Q: The target is a cytosolic acyl coenzyme A thioester hydrolase-like protein from Tetrapoda, possibly a single domain of it.

Target sequence: MKLMDEVAGIVSARHCKTNIVTASVDAINFHRKIQKGSVLTVSGRLTFTSNKSMEVEVFVDVEPFVDDTQRRYRAVSAFFTFVSLSKEGKALPIPQVVLNSAEEKKRFEEGKGRYLQSKARRQTEMHSFTQK

Starting minibinder: NDEDLEDLIKEFKKELKKAKKAGNKKGRKVKVVDKKTGNPLEFEYAPPKNKPTIFSFTFLMEDLGIKAAVKALKIYKELEQ

A model of the two together, with the target as the first chain:
């Protein structure tokens, strides 16, 4: 988990070039076990941006044993959301992600769905508190 | 082993500084291998403006490799600033 957050943070910091904080970690999927002694690759890619937040998809891929012919596989995936902050702690607008391929556009729309779902959940919770 | 960790991190810093000095070139990998165990520690060095939307990092999944990965990523972040 910590290494995944560090990798996602690097992606976010390169994009914004400001102070960033992890706002949430969502949709953690543990696809397969990771064997001790395997070589791991942790990778991140920017998938979605709102006006003030960015989403990074993080993967953990496994190469089993150095002399093993077994195929590389994906063990873990997750979505990290980061927010850019001023020195005063206020959320800042961020550069928008550039979409060049159909795959990037598809991932952006999927990330938008996750963003809107999360936003709707927060608004529902606020409405519930105010109706009492 | 703390001595093996210190040796691995020392070599990583050395290779990272080499990559930074040469490192206005796109896509340079920083690769360090522990001579005693063959443990890899690898990432792609990229200047902040080059490929800002992608990053990857490779290491061996065992106690020494995990500790080395955590330290190496912190060192990487500091030098990239």
């Amino acid at each position: 988990m910590k290494l995944m957050d560090e990798v996602a943070g690097i992606v976010s910091a390169r994009h914004c070039k400001t102070n960033i904080v992890t706002a949430s970690v969502d949709a953690i999927n543990f696809h397969r076990k990771i064997q001790k002694g395997s070589v791991l690759t942790v990778s991140g890619r920017l998938t979605f941006t709102s006006n003030k937040s960015m989403e990074v998809e993080v993967f953990v891929d496994v190469e089993p044993f150095v002399d093993d012919t077994q195929r590389r596989y994906r063990a873990v995936s997750a979505f990290f959301t980061f927010v850019s902050l001023s020195k005063e702690g206020k959320a800042l607008p961020i550069p928008q992600v550039v979409l060049n391929s159909a795959e990037e556009k598809k991932r952006f729309e999927e990330g938008k769905g996750r963003y809107l779902q999360s936003k709707a959940r927060r608004q529902t919770e606020m409405h519930s508190f105010t109706q009492k | 082993n703390d001595e093996d960790l210190e040796d691995l991190i020392k070599e990583f810093k050395k290779e990272l500084k080499k990559a930074k000095k040469a490192g206005n070139k796109k896509g340079r990998k920083v690769k360090v291998v522990d001579k005693k165990t063959g443990n890899p520690l690898e990432f792609e060095y990229a200047p902040p403006k080059n490929k800002p939307t992608i990053f990857s990092f490779t290491f061996l999944m065992e106690d020494l490799g995990i500790k080395a990965a955590v330290k190496a990523l912190k060192i990487y972040k500091e030098l990239e600033q």

A: Every structure and outcome here is predicted, and none rests on a measurement.

Q: Would ordering P to D at position 52 with T to E at position 58 give me a better binder than I have now?

A: No, a worse binder is predicted. Binder loop residue P52 has no steady contact, but T58, on the third strand, hydrogen-bonds to target T41. Glutamate may be too long to keep that bond. The mutant cannot be placed reliably on the target, so neither swap can be singled out.

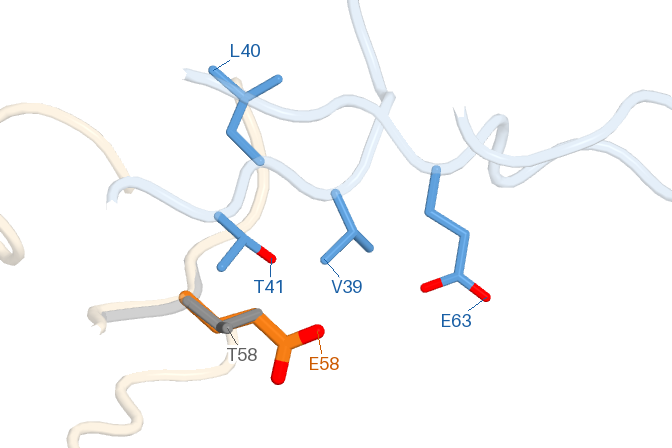
T to E at position 58 near target V39, L40 and T41, with the old side chain gray, the new one orange and target residues blue. These views use one predicted model apiece and draw its polar contacts as dashes; the text counts only contacts that most of the models share.

Q: I'm thinking about F to L at position 55 with M to I at position 61. Worth it?

A: Probably not; binding is predicted to fall. Both positions pair with the target through their backbones. Binder F55 also rests against target V7 and I10, and binder M61 against target I34 and L40. The mutant's placement is uncertain, but a smaller leucine and a stiffer, branched isoleucine may fit these hydrophobic patches less well.

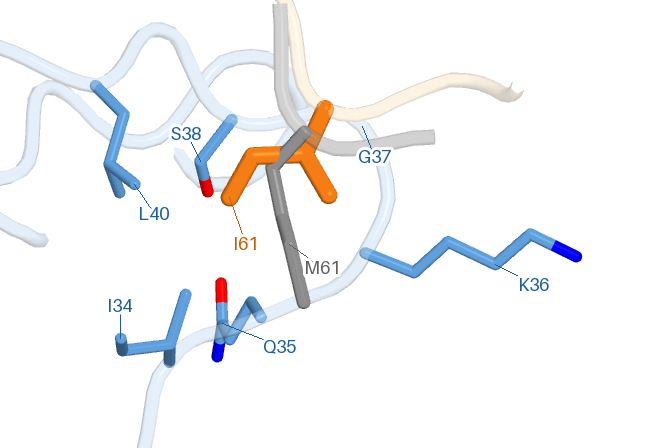
M to I at position 61, near target I34, G37, S38 and L40.

Q: How would you describe the impact of L to E at position 73 on binding?

A: Strongly negative, according to the prediction. L73, on the binder's second helix, only grazes target L3, E6, V7 and I10, yet this swap alone leaves no convincing bound arrangement. Glutamate probably suffers from bringing a negative charge near both hydrophobic side chains and the acidic E6.

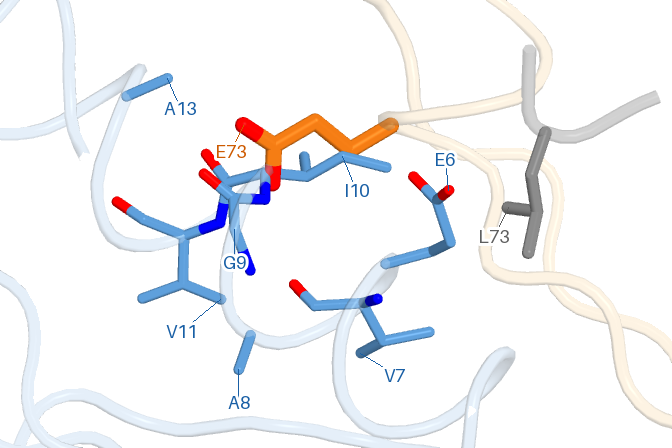
L to E at position 73, laid onto the earlier design's pose near target E6, V7 and I10.

Q: Explain what P to E at position 52, T to I at position 58 and Y to G at position 76 do to binding.

A: They are predicted to impair it severely, with no dependable docking. Isoleucine lacks the hydroxyl that binder T58 offers target T41. Glycine removes the side chain through which binder Y76 meets target I10 and hydrogen-bonds to R14, and it may loosen the helix too. The three swaps' effects cannot be separated.

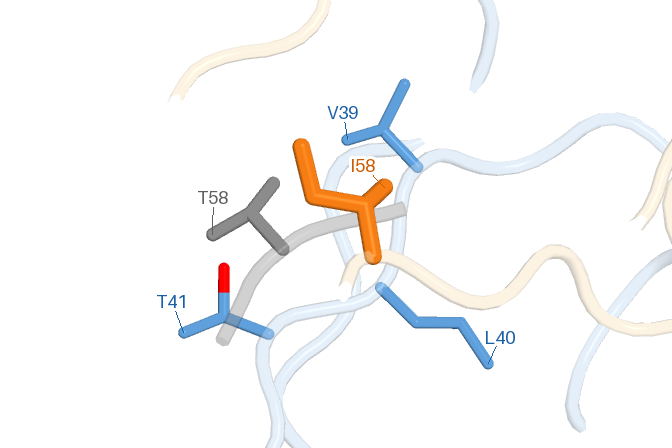
T to I at position 58, laid onto the earlier design's pose near target V39, L40 and T41.

Q: Does the mutant with F to L at position 57 and V to K at position 70 gain or lose affinity compared with the current lead?

A: It gains predicted affinity and replaces the starting design as the current lead. Binder position 57 keeps its backbone hydrogen bond to target V42. Binder K70 only brushes target L3, where valine sat against it, and binder A69 loses its contact there, while binder E62 now meets target G37. These shifts do not clearly explain the gain.

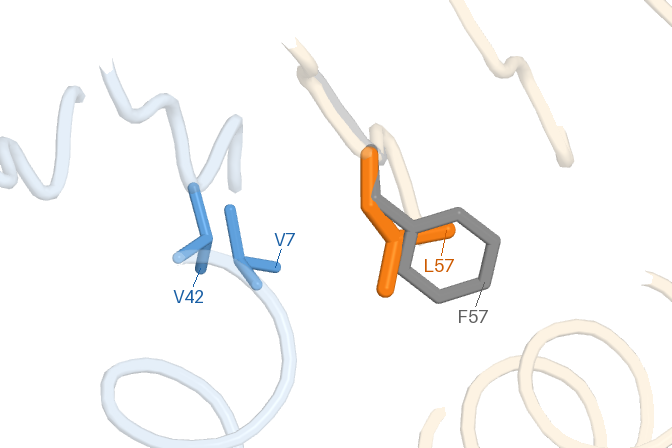
F to L at position 57, near target V7 and V42.

Q: How does F to Y at position 59 change affinity for the target?

A: It is expected to raise it, and the swap is kept. Tyrosine retains the contacts with target L3 and L40, including the backbone bond to L40, but loses the one with V42. Binder L57 now reaches target V7. The added hydroxyl has no evident partner, so the benefit may come from a small change in how the strand sits.

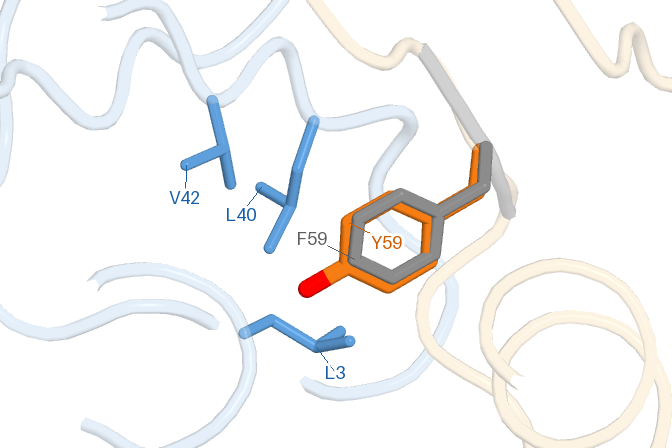
F to Y at position 59, near target L3, L40 and V42.

Q: Would ordering F to V at position 55, S to K at position 56 and T to Y at position 58 give me a better binder?

A: No, a much worse one is predicted, with no trustworthy placement. In the current lead, F55 covers target V7 and I10, S56 lies against target S43, and T58 bonds to target T41. Valine may leave a gap, while lysine and tyrosine may crowd the other face of the paired strands.

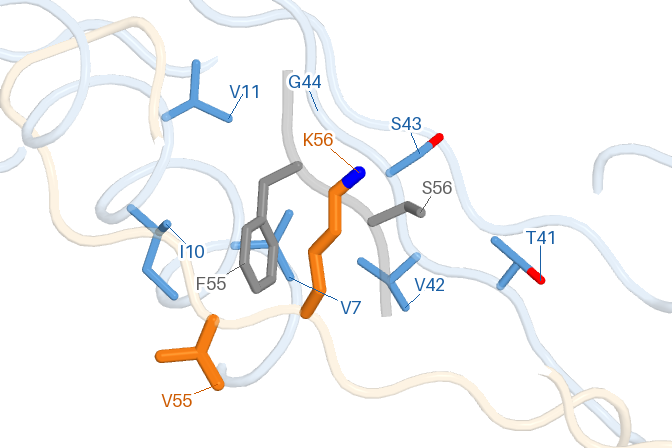
F to V at position 55 and S to K at position 56, laid onto the earlier design's pose near target V7, I10 and S43.

Q: I'm thinking about L to I at position 79. Worth it?

A: Probably not; weaker binding is predicted. Neither residue makes a lasting contact with the target, so the interface offers no explanation. Isoleucine branches close to the backbone and may suit the binder's helix less well.

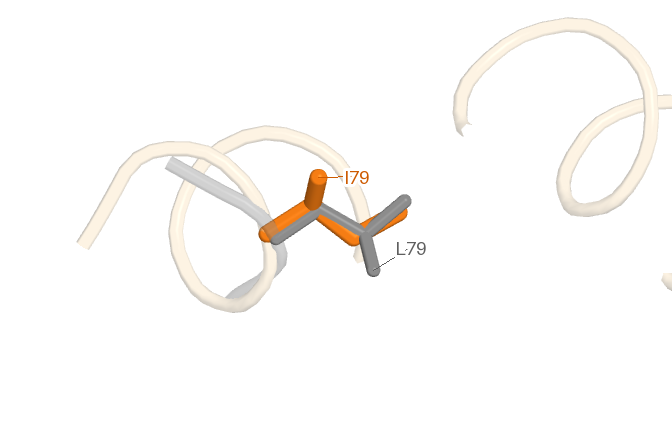
L to I at position 79, with no target residue close enough to be drawn.

Q: How would you describe the impact of P to D at position 48, Y to W at position 59 and M to Q at position 61?

A: Strongly negative for predicted binding. Binder Q61 keeps its backbone bonds to target G37 and S38 and its contact with L40, but loses I34, suggesting that a polar amide suits this patch poorly. Binder W59 adds contact with target V42, while binder L57 loses target V7. Binder position 48 also loses its faint touch on target R14. Any of the three swaps could contribute.

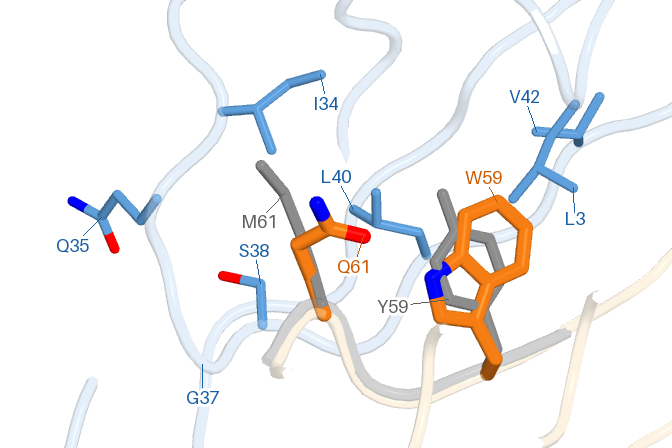
M to Q at position 61 and Y to W at position 59, near target L3, I34, L40 and V42.

Q: Explain what K to R at position 51, I to T at position 54 and Y to F at position 76 do to binding.

A: They enhance predicted binding, and all three join the current lead. Binder R51 forms a salt bridge with target E104, where lysine had no steady partner. Binder T54 lies against target R45, as isoleucine did. Binder F76 stays on target I10 and trades its hydrogen bond to R14 for packing, while binder E80 gains a salt bridge to that same arginine. The new charge pairs are a plausible source of the gain.

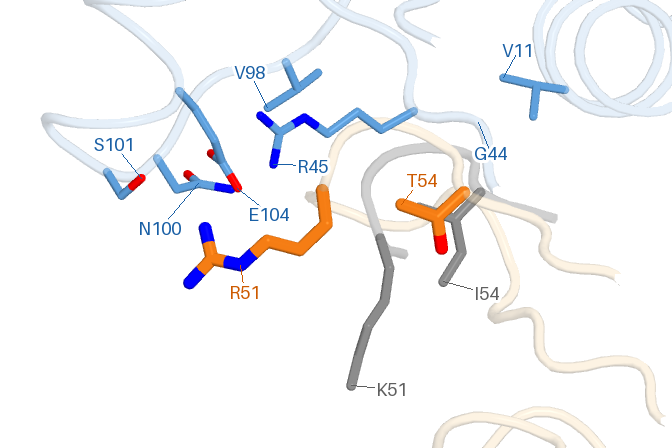
I to T at position 54 and K to R at position 51, near target R45, N100 and E104.

Q: Does the mutant with N to F at position 50, D to E at position 63 and K to R at position 77 gain or lose affinity?

A: It loses a great deal of predicted affinity, and its bound position is unresolved. In the current lead, N50 has a backbone hydrogen bond with target N100, D63 skims target K36, and K77 pairs with target E6 while touching I10. The bulky phenylalanine is the biggest chemical change and may disturb the loop, but the two charge-preserving swaps could matter too.

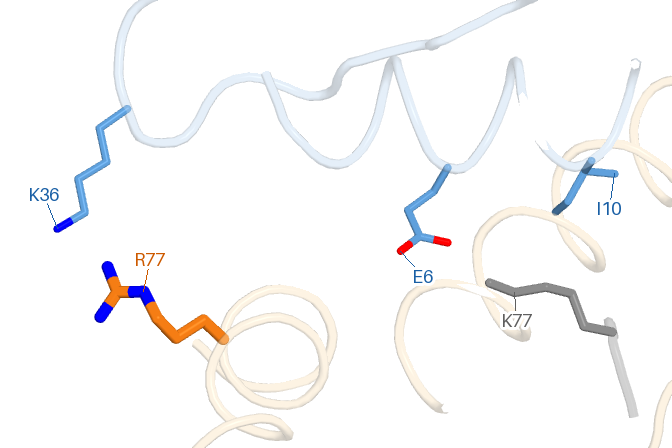
K to R at position 77, laid onto the earlier design's pose near target E6 and I10.

Q: How do Y to F at position 45, L to F at position 57 and E to V at position 80 change affinity?

A: They are predicted to lower it sharply. The hold on target R14 loosens: binder V80 cannot form the salt bridge, F45 only grazes the arginine that tyrosine rested on, and F76 loses contact with it. Binder F57 adds packing against target V42, but that does not rescue the mutant.

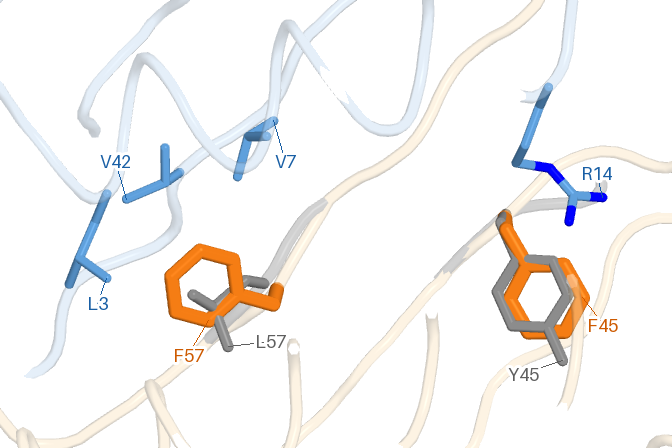
L to F at position 57 and Y to F at position 45, near target L3, V7, R14 and V42.

Q: Would ordering R to D at position 51 with L to F at position 57 give me a better binder?

A: No, a far worse binder is predicted. Binder D51 puts a negative charge beside target E104, probably turning attraction into repulsion. The loop's contacts shift: binder N50 loses its bond to target N100, and binder T53 packs against target L46 in place of binder P52. Binder F57 again adds target V42 and may share responsibility.

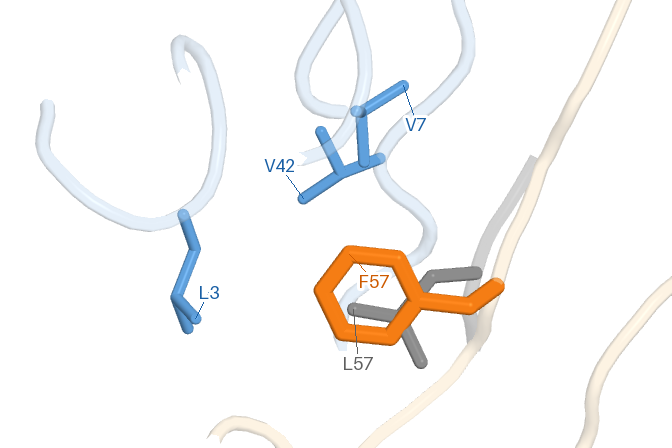
L to F at position 57, near target L3, V7 and V42.

Q: I'm thinking about Y back to F at position 59. Worth it?

A: Probably not; binding is expected to drop. Both rings touch target L3 and L40, and the backbone bond to L40 remains, so the contacts do not explain it. Still, single swaps in both directions now favor tyrosine.

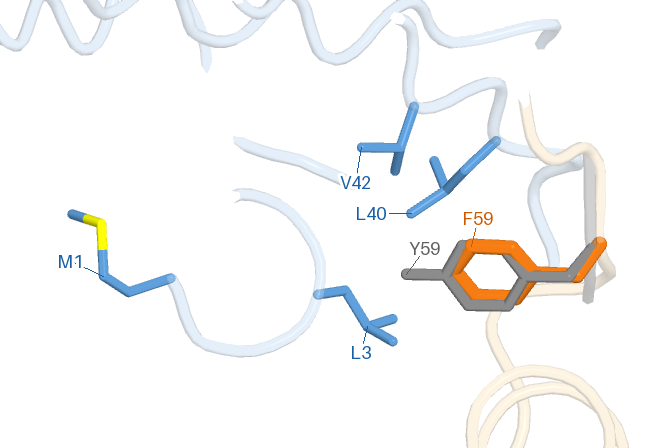
Y to F at position 59, near target M1, L3, L40 and V42.

Q: How would you describe the impact of R to K at position 51 with T to V at position 54?

A: Negative, going by the prediction. Binder K51 keeps the positive charge but loses the salt bridge to target E104, perhaps because it lacks arginine's reach and broad charged tip. Binder V54 still meets target R45, while binder Y45 loses its packing against target R14. Either swap may contribute.

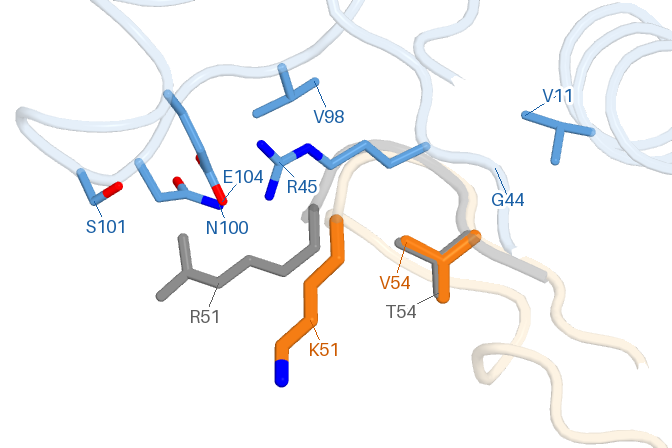
T to V at position 54 and R to K at position 51, near target R45, N100 and E104.

Q: Explain what F to I at position 43, M to F at position 61 and K to D at position 70 do to binding.

A: They are predicted to enhance it, and this mutant becomes the current lead. Binder F61 keeps methionine's contacts and extends over target Q35 and K36, while binder L73 settles against target I10. Binder position 43 has no steady contact before or after. Binder D70, replacing a lysine that brushed target L3, sits near the like-charged target E6, and binder K77 loses its salt bridge there. The added packing may outweigh that apparent cost.

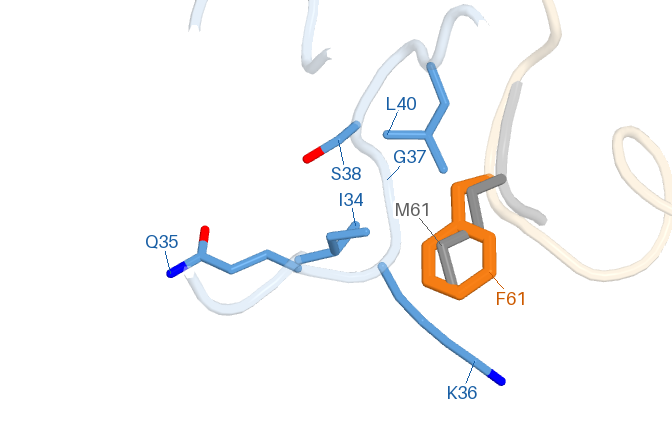
M to F at position 61, near target I34, Q35, K36 and L40.

Q: Which design comes out best overall?

A: That last mutant, which is predicted to bind far better than the start and has a confidently modelled interface. It carries I43, R51, T54, L57, Y59, F61, D70 and F76.

Final sequence: NDEDLEDLIKEFKKELKKAKKAGNKKGRKVKVVDKKTGNPLEIEYAPPKNRPTTFSLTYLFEDLGIKAADKALKIFKELEQ

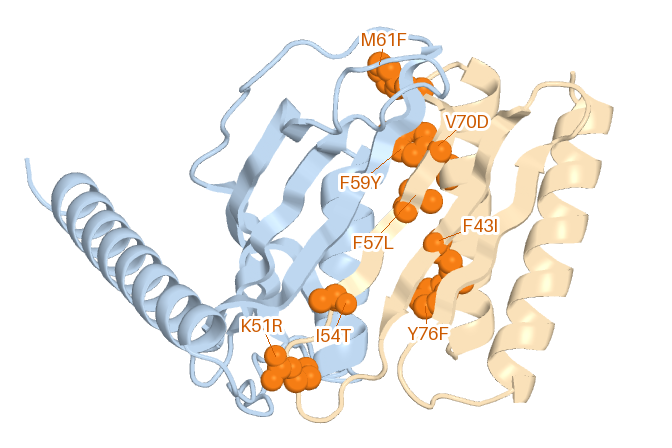
The final complex, with the target pale blue, the binder pale orange and side chains that differ from the start as orange spheres.

Q: What does this target want from a binder?

A: The predictions favor a binder segment, positions 53 to 61, whose backbone pairs with the target from L46 back to G37. One face carries large hydrophobic or aromatic side chains: F55 on target V7 and I10, L57 on target L3 and V7, Y59 on target L3, L40 and V42, and F61 over target I34 to K36 and L40. On the other face, the binder keeps the small, polar T54, S56 and T58.

Around that strand, they favor hydrophobic binder L73 and F76 against target I10, and binder Y45, F76 and E80 gathered around target R14. Opposite charges complete the interface, with binder R51 meeting target E104 and binder D63 meeting target K36.

Single swaps argue against glutamate at binder position 73, isoleucine at 79 and phenylalanine in place of tyrosine at 59. Combined swaps suggest, less firmly, avoiding smaller side chains at 55 and 76 than phenylalanine, larger ones at 56 to 58, glutamine at 61, and loss of the salt bridges at 51 and 80.